The target is a regulatory protein from Micrococcales, possibly only one domain of it.

Target sequence: MRQIPVDQAALGGLVAVGVRPKMIRPDGGQGEPHQKGNADGLPVWSVEVLRRGDAEEASELLNVSVASSTRPEADGPVTFSGLAGIPWNFNGKSGVAFVAAGVSPASGSGRQGSKPGAEG

Starting nanobody, numbered sequentially along the chain: EVQLVESGGGLVQPGGSLRLSCVGSGREVSFILAGWYRQAPGQEPEFLARIFEDGSTSYADSVKGRFTISRDLAKSTVYLQMDYLKPEDTAVYYCNALPRSELKLAWGQGTQVTVSS

The two are predicted to dock like this:
């Protein structure tokens, strides 16, 4: 399945509201949970972000999977590197899974103030 | 520092109703999103309802049709109306909110709801 690059700047800013290890359970959900690893063996994290809406689109929460050897520091405004969507279809349902190569703070702490909304 | 205070919990009979309130500190506090969660002893917190700054809402399937989230923007207050309460709704109820001023989630300390005859 191809990844579709996402123009993150067009999303209007993303605010991280949680970081959790992305857990899987072997044996069809009966085994002990452990953190998912990517193809390179790096731990995978789920970064929950708010995309604020506007007059045309409602606000929404997204989960972005990021592989990193350590827990990403993501609390507040963030920028993802390599943000992409993976469309999926299963049993008549469809959606988009989000992935990124990395995440870093995007507070604009040295430029426009302490938060993304300062642009508006 | 943003602080949230829940109120409106208490003892209620099965089939009854309760309205919880979550008030932000200060008159100038506005929220980009706010939500309600509950936790029974020894359990993980359970998401119940969420409201975004544009007024849109979402609900957990377990409470859809019985619980309603709403807000009063002038009072910086978020409400959870709980109808047709059942003993399994017994828990400590927490609100959280993402204040516009800090862009970091704040949580309340919780209010007890007990559904019992």
């Amino acid at each position: 399945m191809r990844q579709i690059p996402v123009d993150q700047a067009a999303l209007g800013g993303l605010v991280a509201v949680g970081v959790r290890p992305k857990m899987i359970r072997p044996d069809g959900g009966q085994g002990e949970p452990h953190q998912k690893g990517n193809a390179d063996g790096l731990p995978v994290w789920s970064v929950e972000v708010l995309r604020r809406g506007d007059a045309e689109e409602a606000s929404e929460l997204l989960n972005v999977s990021v592989a990193s050897s350590t827990r990403p520091e993501a609390d507040g405004p963030v920028t993802f590197s390599g943000l992409a969507g993976i469309p999926w279809n299963f049993n008549g349902k469809s959606g988009v899974a989000f992935v990124a190569a990395g995440v870093s703070p995007a507070s604009g702490s040295g430029r426009q103030g302490s938060k993304p909304g300062a642009e508006g | 520092e943003v602080q949230l205070v829940e109120s409106g919990g208490g003892l209620v009979q099965p089939g009854g109703s309760l309205r919880l309130s979550c008030v932000g500190s200060g008159r100038e506090v506005s929220f980009i999103l706010a939500g309600w969660y509950r936790q029974a002893p020894g359990q993980e917190p359970e998401f119940l309802a969420r409201i975004f700054e544009d007024g849109s809402t979402s609900y957990a399937d377990s409470v859809k049709g019985r619980f309603t989230i709403s807000r009063d923007l002038a009072k910086s207050t978020v409400y959870l109306q709980m109808d047709y309460l059942k003993p399994e709704d017994t828990a400590v109820y927490y609100c959280n909110a993402l204040p516009r001023s800090e862009l970091k989630l704040a949580w309340g300390q919780g209010t007890q709801v007990t559904v019992s005859s």

All structures and binding effects described here are predicted by computation, not measured.

The first mutant, S101W, enlarges a CDR3 serine in the starting design, whose placement on the target is too uncertain to assign contacts. It is a poorer predicted binder. Its placement is also uncertain, so no contact explains the loss, and the starting design remains the template.

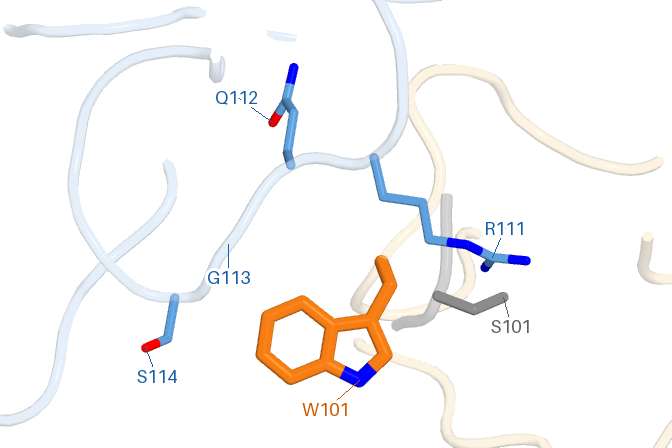
S101W near target Arg111, Gln112, Gly113 and Ser114, with the old binder laid onto the new pose, the old side chain gray, the new one orange and target residues blue. Here and below, any dashes link polar atoms that lie close in one sampled model; a bond that most other predictions lack is treated as absent in the text.

L33G+F52R removes a hydrophobic side chain from CDR1 and exchanges an aromatic ring in CDR2 for a positive charge, again with no reliable contacts to start from. This mutant is less likely to bind, by the model. It finds no dependable position either, leaving the cause open.

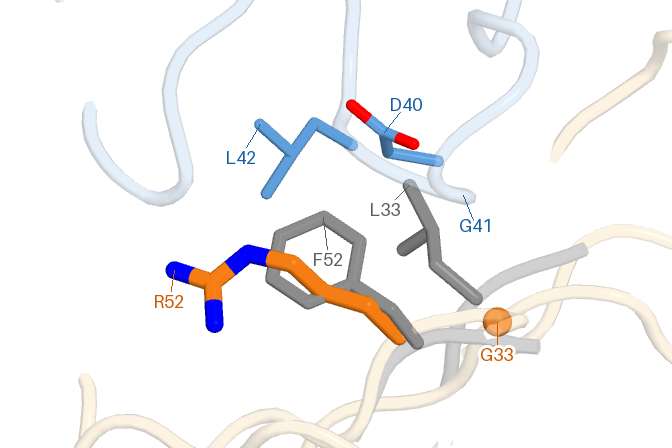
L33G+F52R near target Asp40, Gly41 and Leu42, with the old binder laid onto the new pose.

R100E reverses the charge of a CDR3 residue that has no assignable partner. The result is a large predicted gain. The nanobody now has a credible placement, with Glu100 lying against target Arg52 and forming a salt bridge to it. The original arginine would presumably have repelled this residue, whereas a carboxylate complements it. R100E becomes the template.

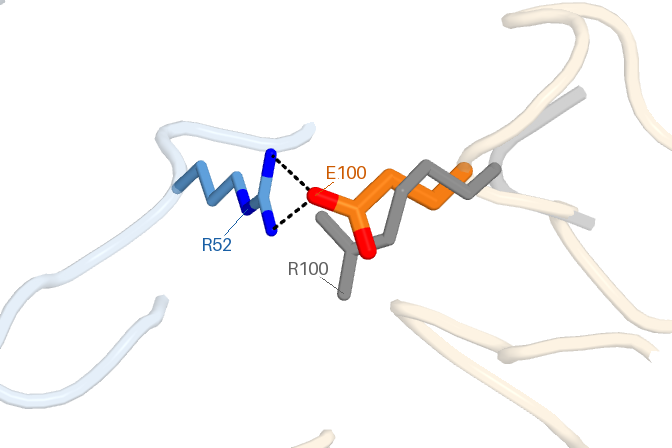
R100E with target Arg52.

E100W puts an indole in place of the glutamate paired with target Arg52. The modelled interaction gets much weaker, and the defined binding mode disappears. Tryptophan can stack against arginine but cannot balance its charge, which suggests that position 100 needs an acid and not merely the absence of a positive charge.

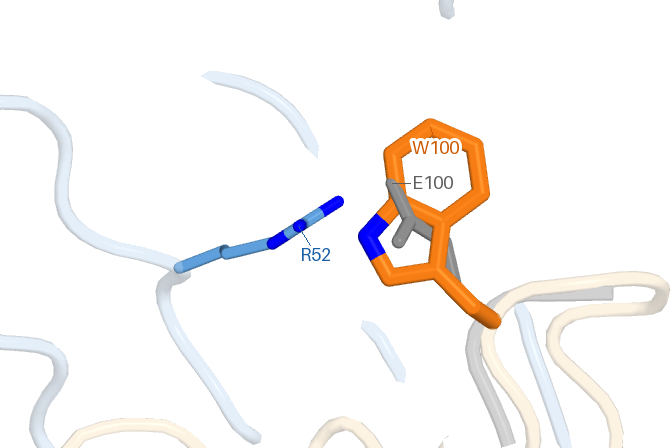
E100W with target Arg52.

E53Y+D54Y replaces two CDR2 acids. Glu53 rests against target Arg52 in a further salt bridge, while Asp54 only grazes target Ala58 and Ser59. The mutant is far inferior by the score and cannot be placed reliably. Loss of the Glu53 charge pair is a plausible cause, although the bulk of either tyrosine could contribute.

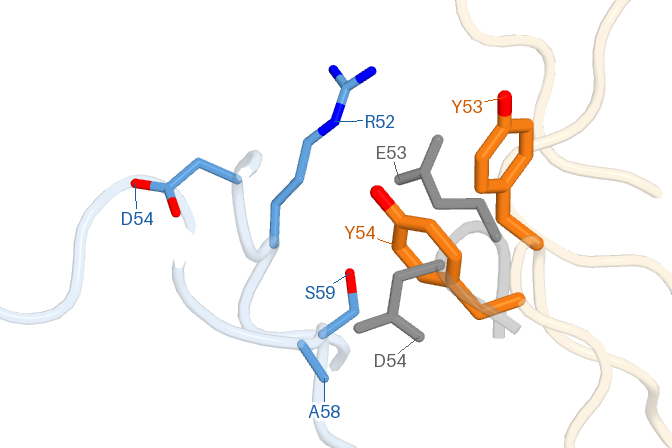
E53Y+D54Y with target Arg52, Asp54, Ala58 and Ser59.

L33V+F52L shrinks two hydrophobic residues. Leu33 brushes target Leu61, and Phe52 covers target Leu50, Ser59, Glu60 and Leu61. A large predicted loss follows, with no settled arrangement of the complex. The smaller side chains may cover the target's leucines too poorly, but their separate effects are unknown.

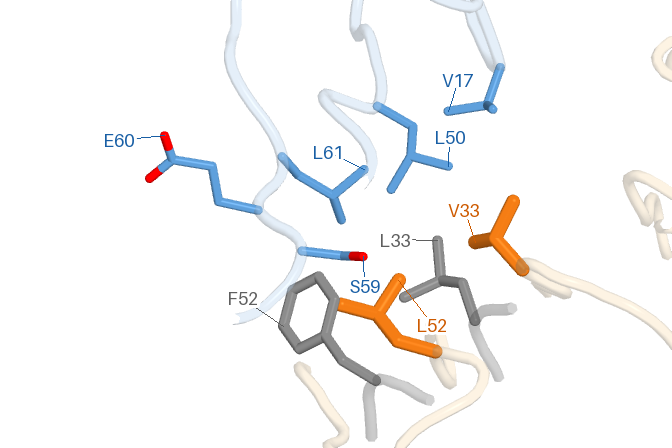
L33V+F52L with target Val17, Leu50, Ser59, Glu60 and Leu61.

L98I+K104R makes two conservative substitutions in CDR3, where Leu98 sits against target Val15 and Lys104 forms a salt bridge with target Asp75. This mutant is a better predicted binder. The nanobody shifts, Ile98 stays on Val15, and Arg104 keeps the salt bridge while also reaching target Gly76. The broader guanidinium group may fit this loop better, though the branching of isoleucine could matter as well. Both substitutions enter the template.

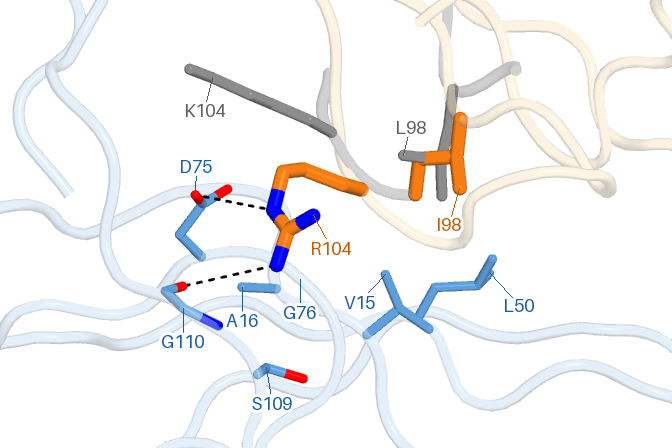
L98I+K104R with target Val15, Ala16, Leu50, Asp75 and Gly76.

I32F+L105V enlarges CDR1 Ile32, which lies on target Leu50 and Arg52, and shortens CDR3 Leu105, which meets target Val17. The mutant is much less likely to bind, by the model, and its position becomes uncertain. The ring may crowd its neighbors, the valine may fall short of Val17, or both.

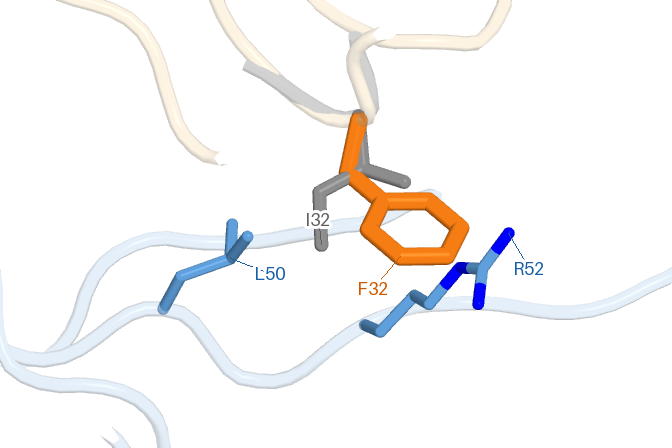
I32F near target Leu50 and Arg52, with the mutant laid onto the template's pose.

F52L+R104S alters both Phe52, in contact with target Leu50, Ser59 and Leu61, and Arg104, which engages target Asp75 and Gly76. It is a far poorer predicted binder. Leu52 only skims Ser59 and Leu61, and Ser104 loses the salt bridge, making slight contact with target Val15, Pro77 and Gln112. The nanobody moves, so that its Leu33 presses on target Val17 and Leu50 and its Tyr37 hydrogen-bonds to the Val17 backbone. Meanwhile, Glu53 loses its salt bridge to target Arg52, and neither it nor Glu100 still packs there. The new contacts apparently cannot repay these losses.

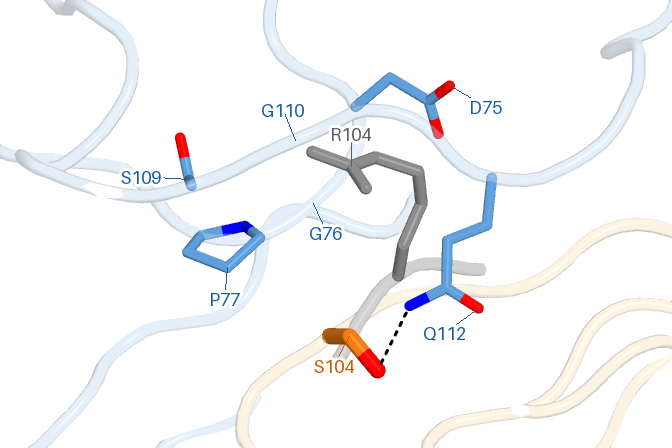
R104S with target Asp75, Gly76, Pro77 and Gln112.

R50Q neutralizes and shortens a CDR2 arginine that leans on target Leu61. The modelled interaction becomes much weaker, and no trustworthy placement remains. Target Glu48 is nearby, so the arginine probably offers a favorable charge as well as a long chain for packing, and glutamine falls short on both.

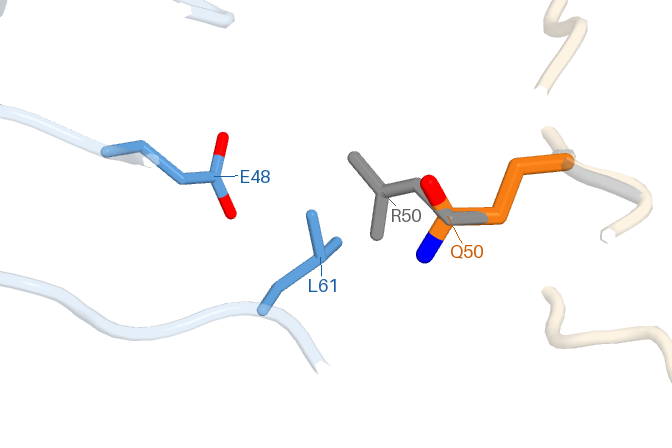
R50Q near target Glu48 and Leu61, with the mutant laid onto the template's pose.

L105D substitutes an acid for the leucine resting on target Val17. This brings a large predicted loss and an ill-defined complex. A carboxylate is costly to strip of water beside a nonpolar surface, and aspartate is also shorter than leucine. With the earlier valine mutant, this suggests that the position needs both hydrophobicity and reach.

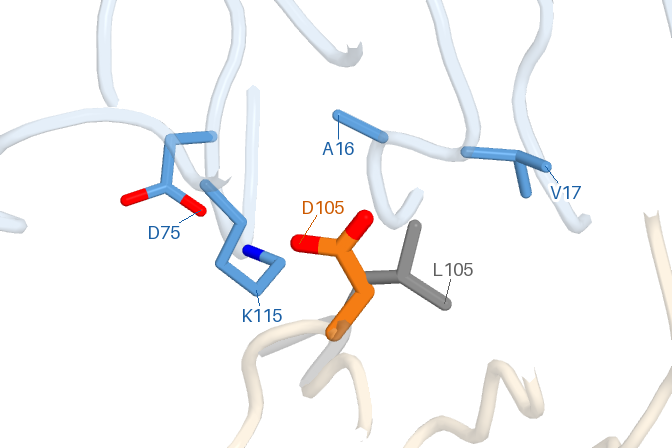
L105D near target Ala16, Val17, Asp75 and Lys115, with the mutant laid onto the template's pose.

L33F+R104K enlarges Leu33, which lightly touches target Val17, Leu50 and Leu61, and restores lysine where arginine contacts target Asp75 and Gly76. The mutant is inferior by the score. Phe33 packs against Leu50 and Leu61, and Lys104 keeps the Asp75 salt bridge, but the Gly76 contact is lost, as is the packing of binder Glu53 on target Arg52. This fits a preference for arginine at 104, although the new ring could also be responsible.

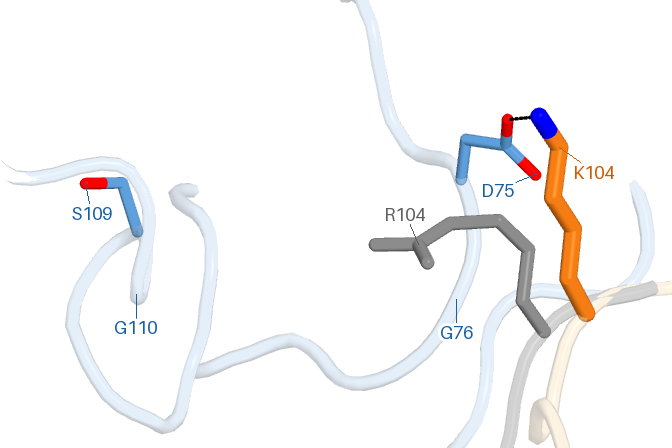
R104K with target Asp75, Gly76, Ser109 and Gly110.

R50Y+I98V replaces the arginine lying on target Leu61 and trims the isoleucine lying on target Val15. It is a much poorer predicted binder, with no convincing orientation. Tyrosine, like glutamine, removes the charge at 50, and valine offers less surface to Val15, so either could account for the result.

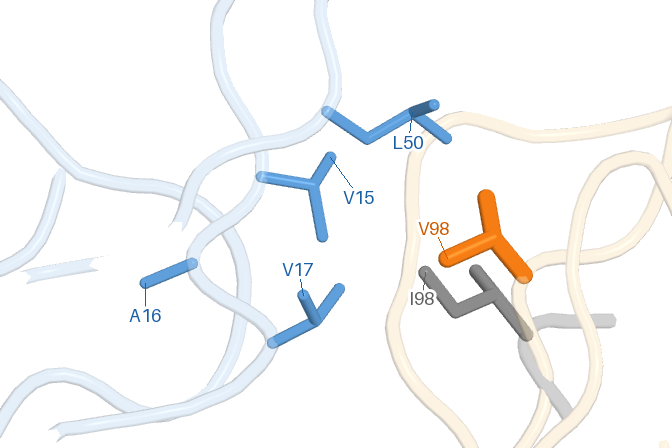
I98V with target Val15, Ala16, Val17 and Leu50.

S30K+D54N adds a positive charge at CDR1 Ser30, which has no consistent partner, and neutralizes Asp54, which just reaches target Ala58. The modelled interaction gets stronger. Asn54 still grazes Ala58, and binder Leu33 settles more firmly on target Leu50. However, Lys30 lies near the like-charged target Arg52, Arg104 approaches target Arg111, and Glu53 keeps its salt bridge to Arg52 but no longer packs against it. These contacts do not readily explain the gain. The pair is carried into the template.

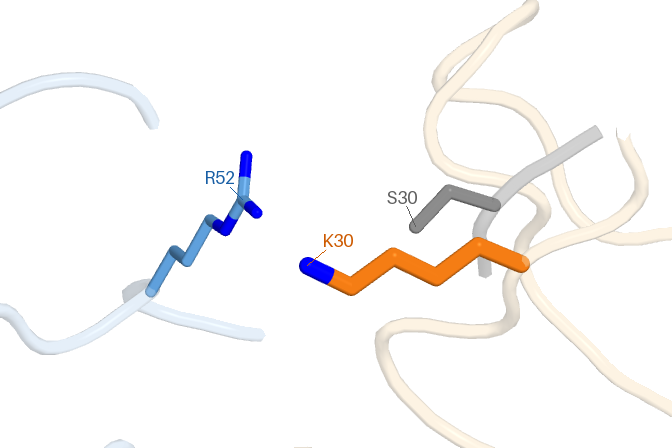
S30K with target Arg52.

V29I+F52L lengthens CDR1 Val29, which makes no lasting contact, and replaces the ring that spans target Leu50 and Leu61. The outcome is a predicted loss. Ile29 remains without a partner, and Leu52 packs only against target Ser59. Binder Ile98 also loses contact with Leu50, while Arg104 moves away from target Arg111. Poorer coverage of the target's leucines is the likely cause, consistent with the other F52L mutants, though none isolates that substitution.

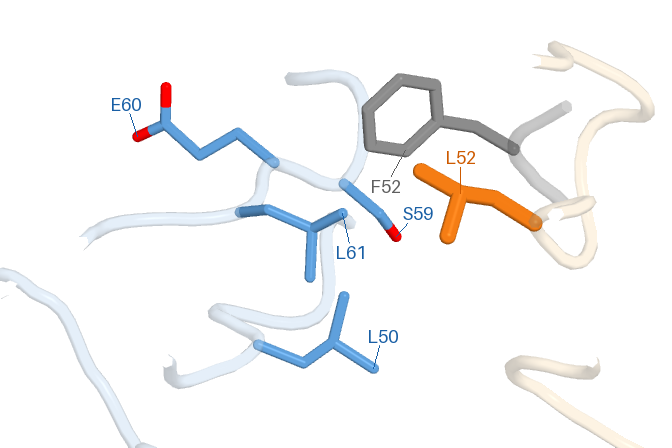
F52L with target Leu50, Ser59, Glu60 and Leu61.

L33F+F52Q places a ring at Leu33, now seated on target Val17 and Leu50, and an amide at Phe52, which covers target Leu50 and Leu61. The mutant is far less likely to bind, by the model, and cannot be positioned with confidence. Polar glutamine probably suits the leucines poorly, and a ring at 33 appears to be no replacement for one at 52.

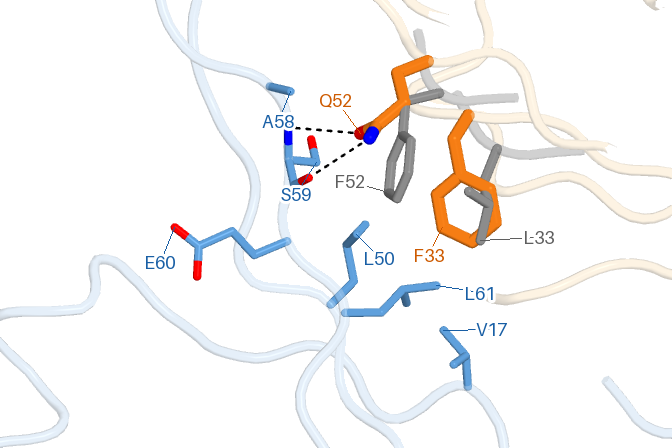
L33F+F52Q with target Val17, Leu50, Ala58, Ser59, Glu60 and Leu61.

I32L+L33Y changes adjacent CDR1 residues, Ile32 against target Leu50 and Arg52, and Leu33 against target Val17 and Leu50. The predicted loss is large, and the binding mode is no longer defined. Altered branching at 32 or a bulky, hydroxyl-bearing ring at 33 may disturb the fit around Leu50.

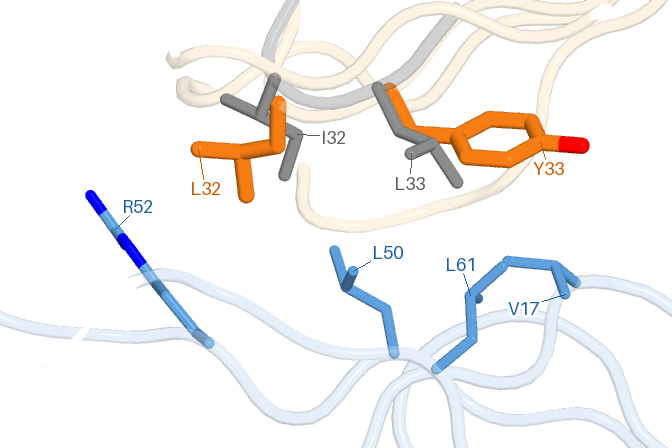
I32L+L33Y with target Val17, Leu50, Arg52 and Leu61.

The best design overall is S30K+D54N+L98I+R100E+K104R. It is a far better predicted binder than the starting nanobody, although its interface is modelled with only moderate confidence.

Final sequence: EVQLVESGGGLVQPGGSLRLSCVGSGREVKFILAGWYRQAPGQEPEFLARIFENGSTSYADSVKGRFTISRDLAKSTVYLQMDYLKPEDTAVYYCNAIPESELRLAWGQGTQVTVSS

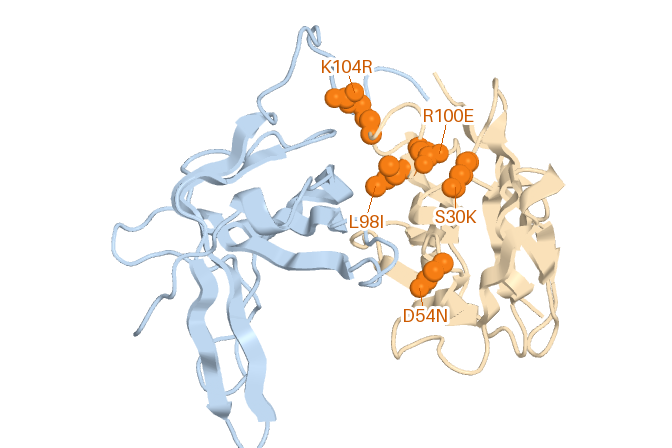
The final complex, with the target pale blue, the binder pale orange and the side chains that differ from the start as orange spheres.

Against this target, the predictions favor hydrophobic coverage of the strand residues Val15, Val17, Leu50 and Leu61, flanked by complementary charges. On the binder, Ile32, Leu33, Ile98 and Leu105 supply medium-sized aliphatic side chains, and Phe52 supplies a ring across the two target leucines. Acids at 100 and 53 pair with target Arg52, with Glu100 the best supported by single substitutions. Binder Arg50 lies on target Leu61 and forms a salt bridge with target Glu48, while position 104 favors a base, probably arginine, for target Asp75. Lys30 and Asn54 are favored as a pair, for unclear reasons.

The predictions argue against arginine or tryptophan at 100, loss of the charge at 50, and an acid at 105. Less certainly, because the substitutions came in pairs, they disfavor rings at 32 or 33, replacement of Phe52, shorter side chains at 98 or 105, and removal of the charges at 53 or 104.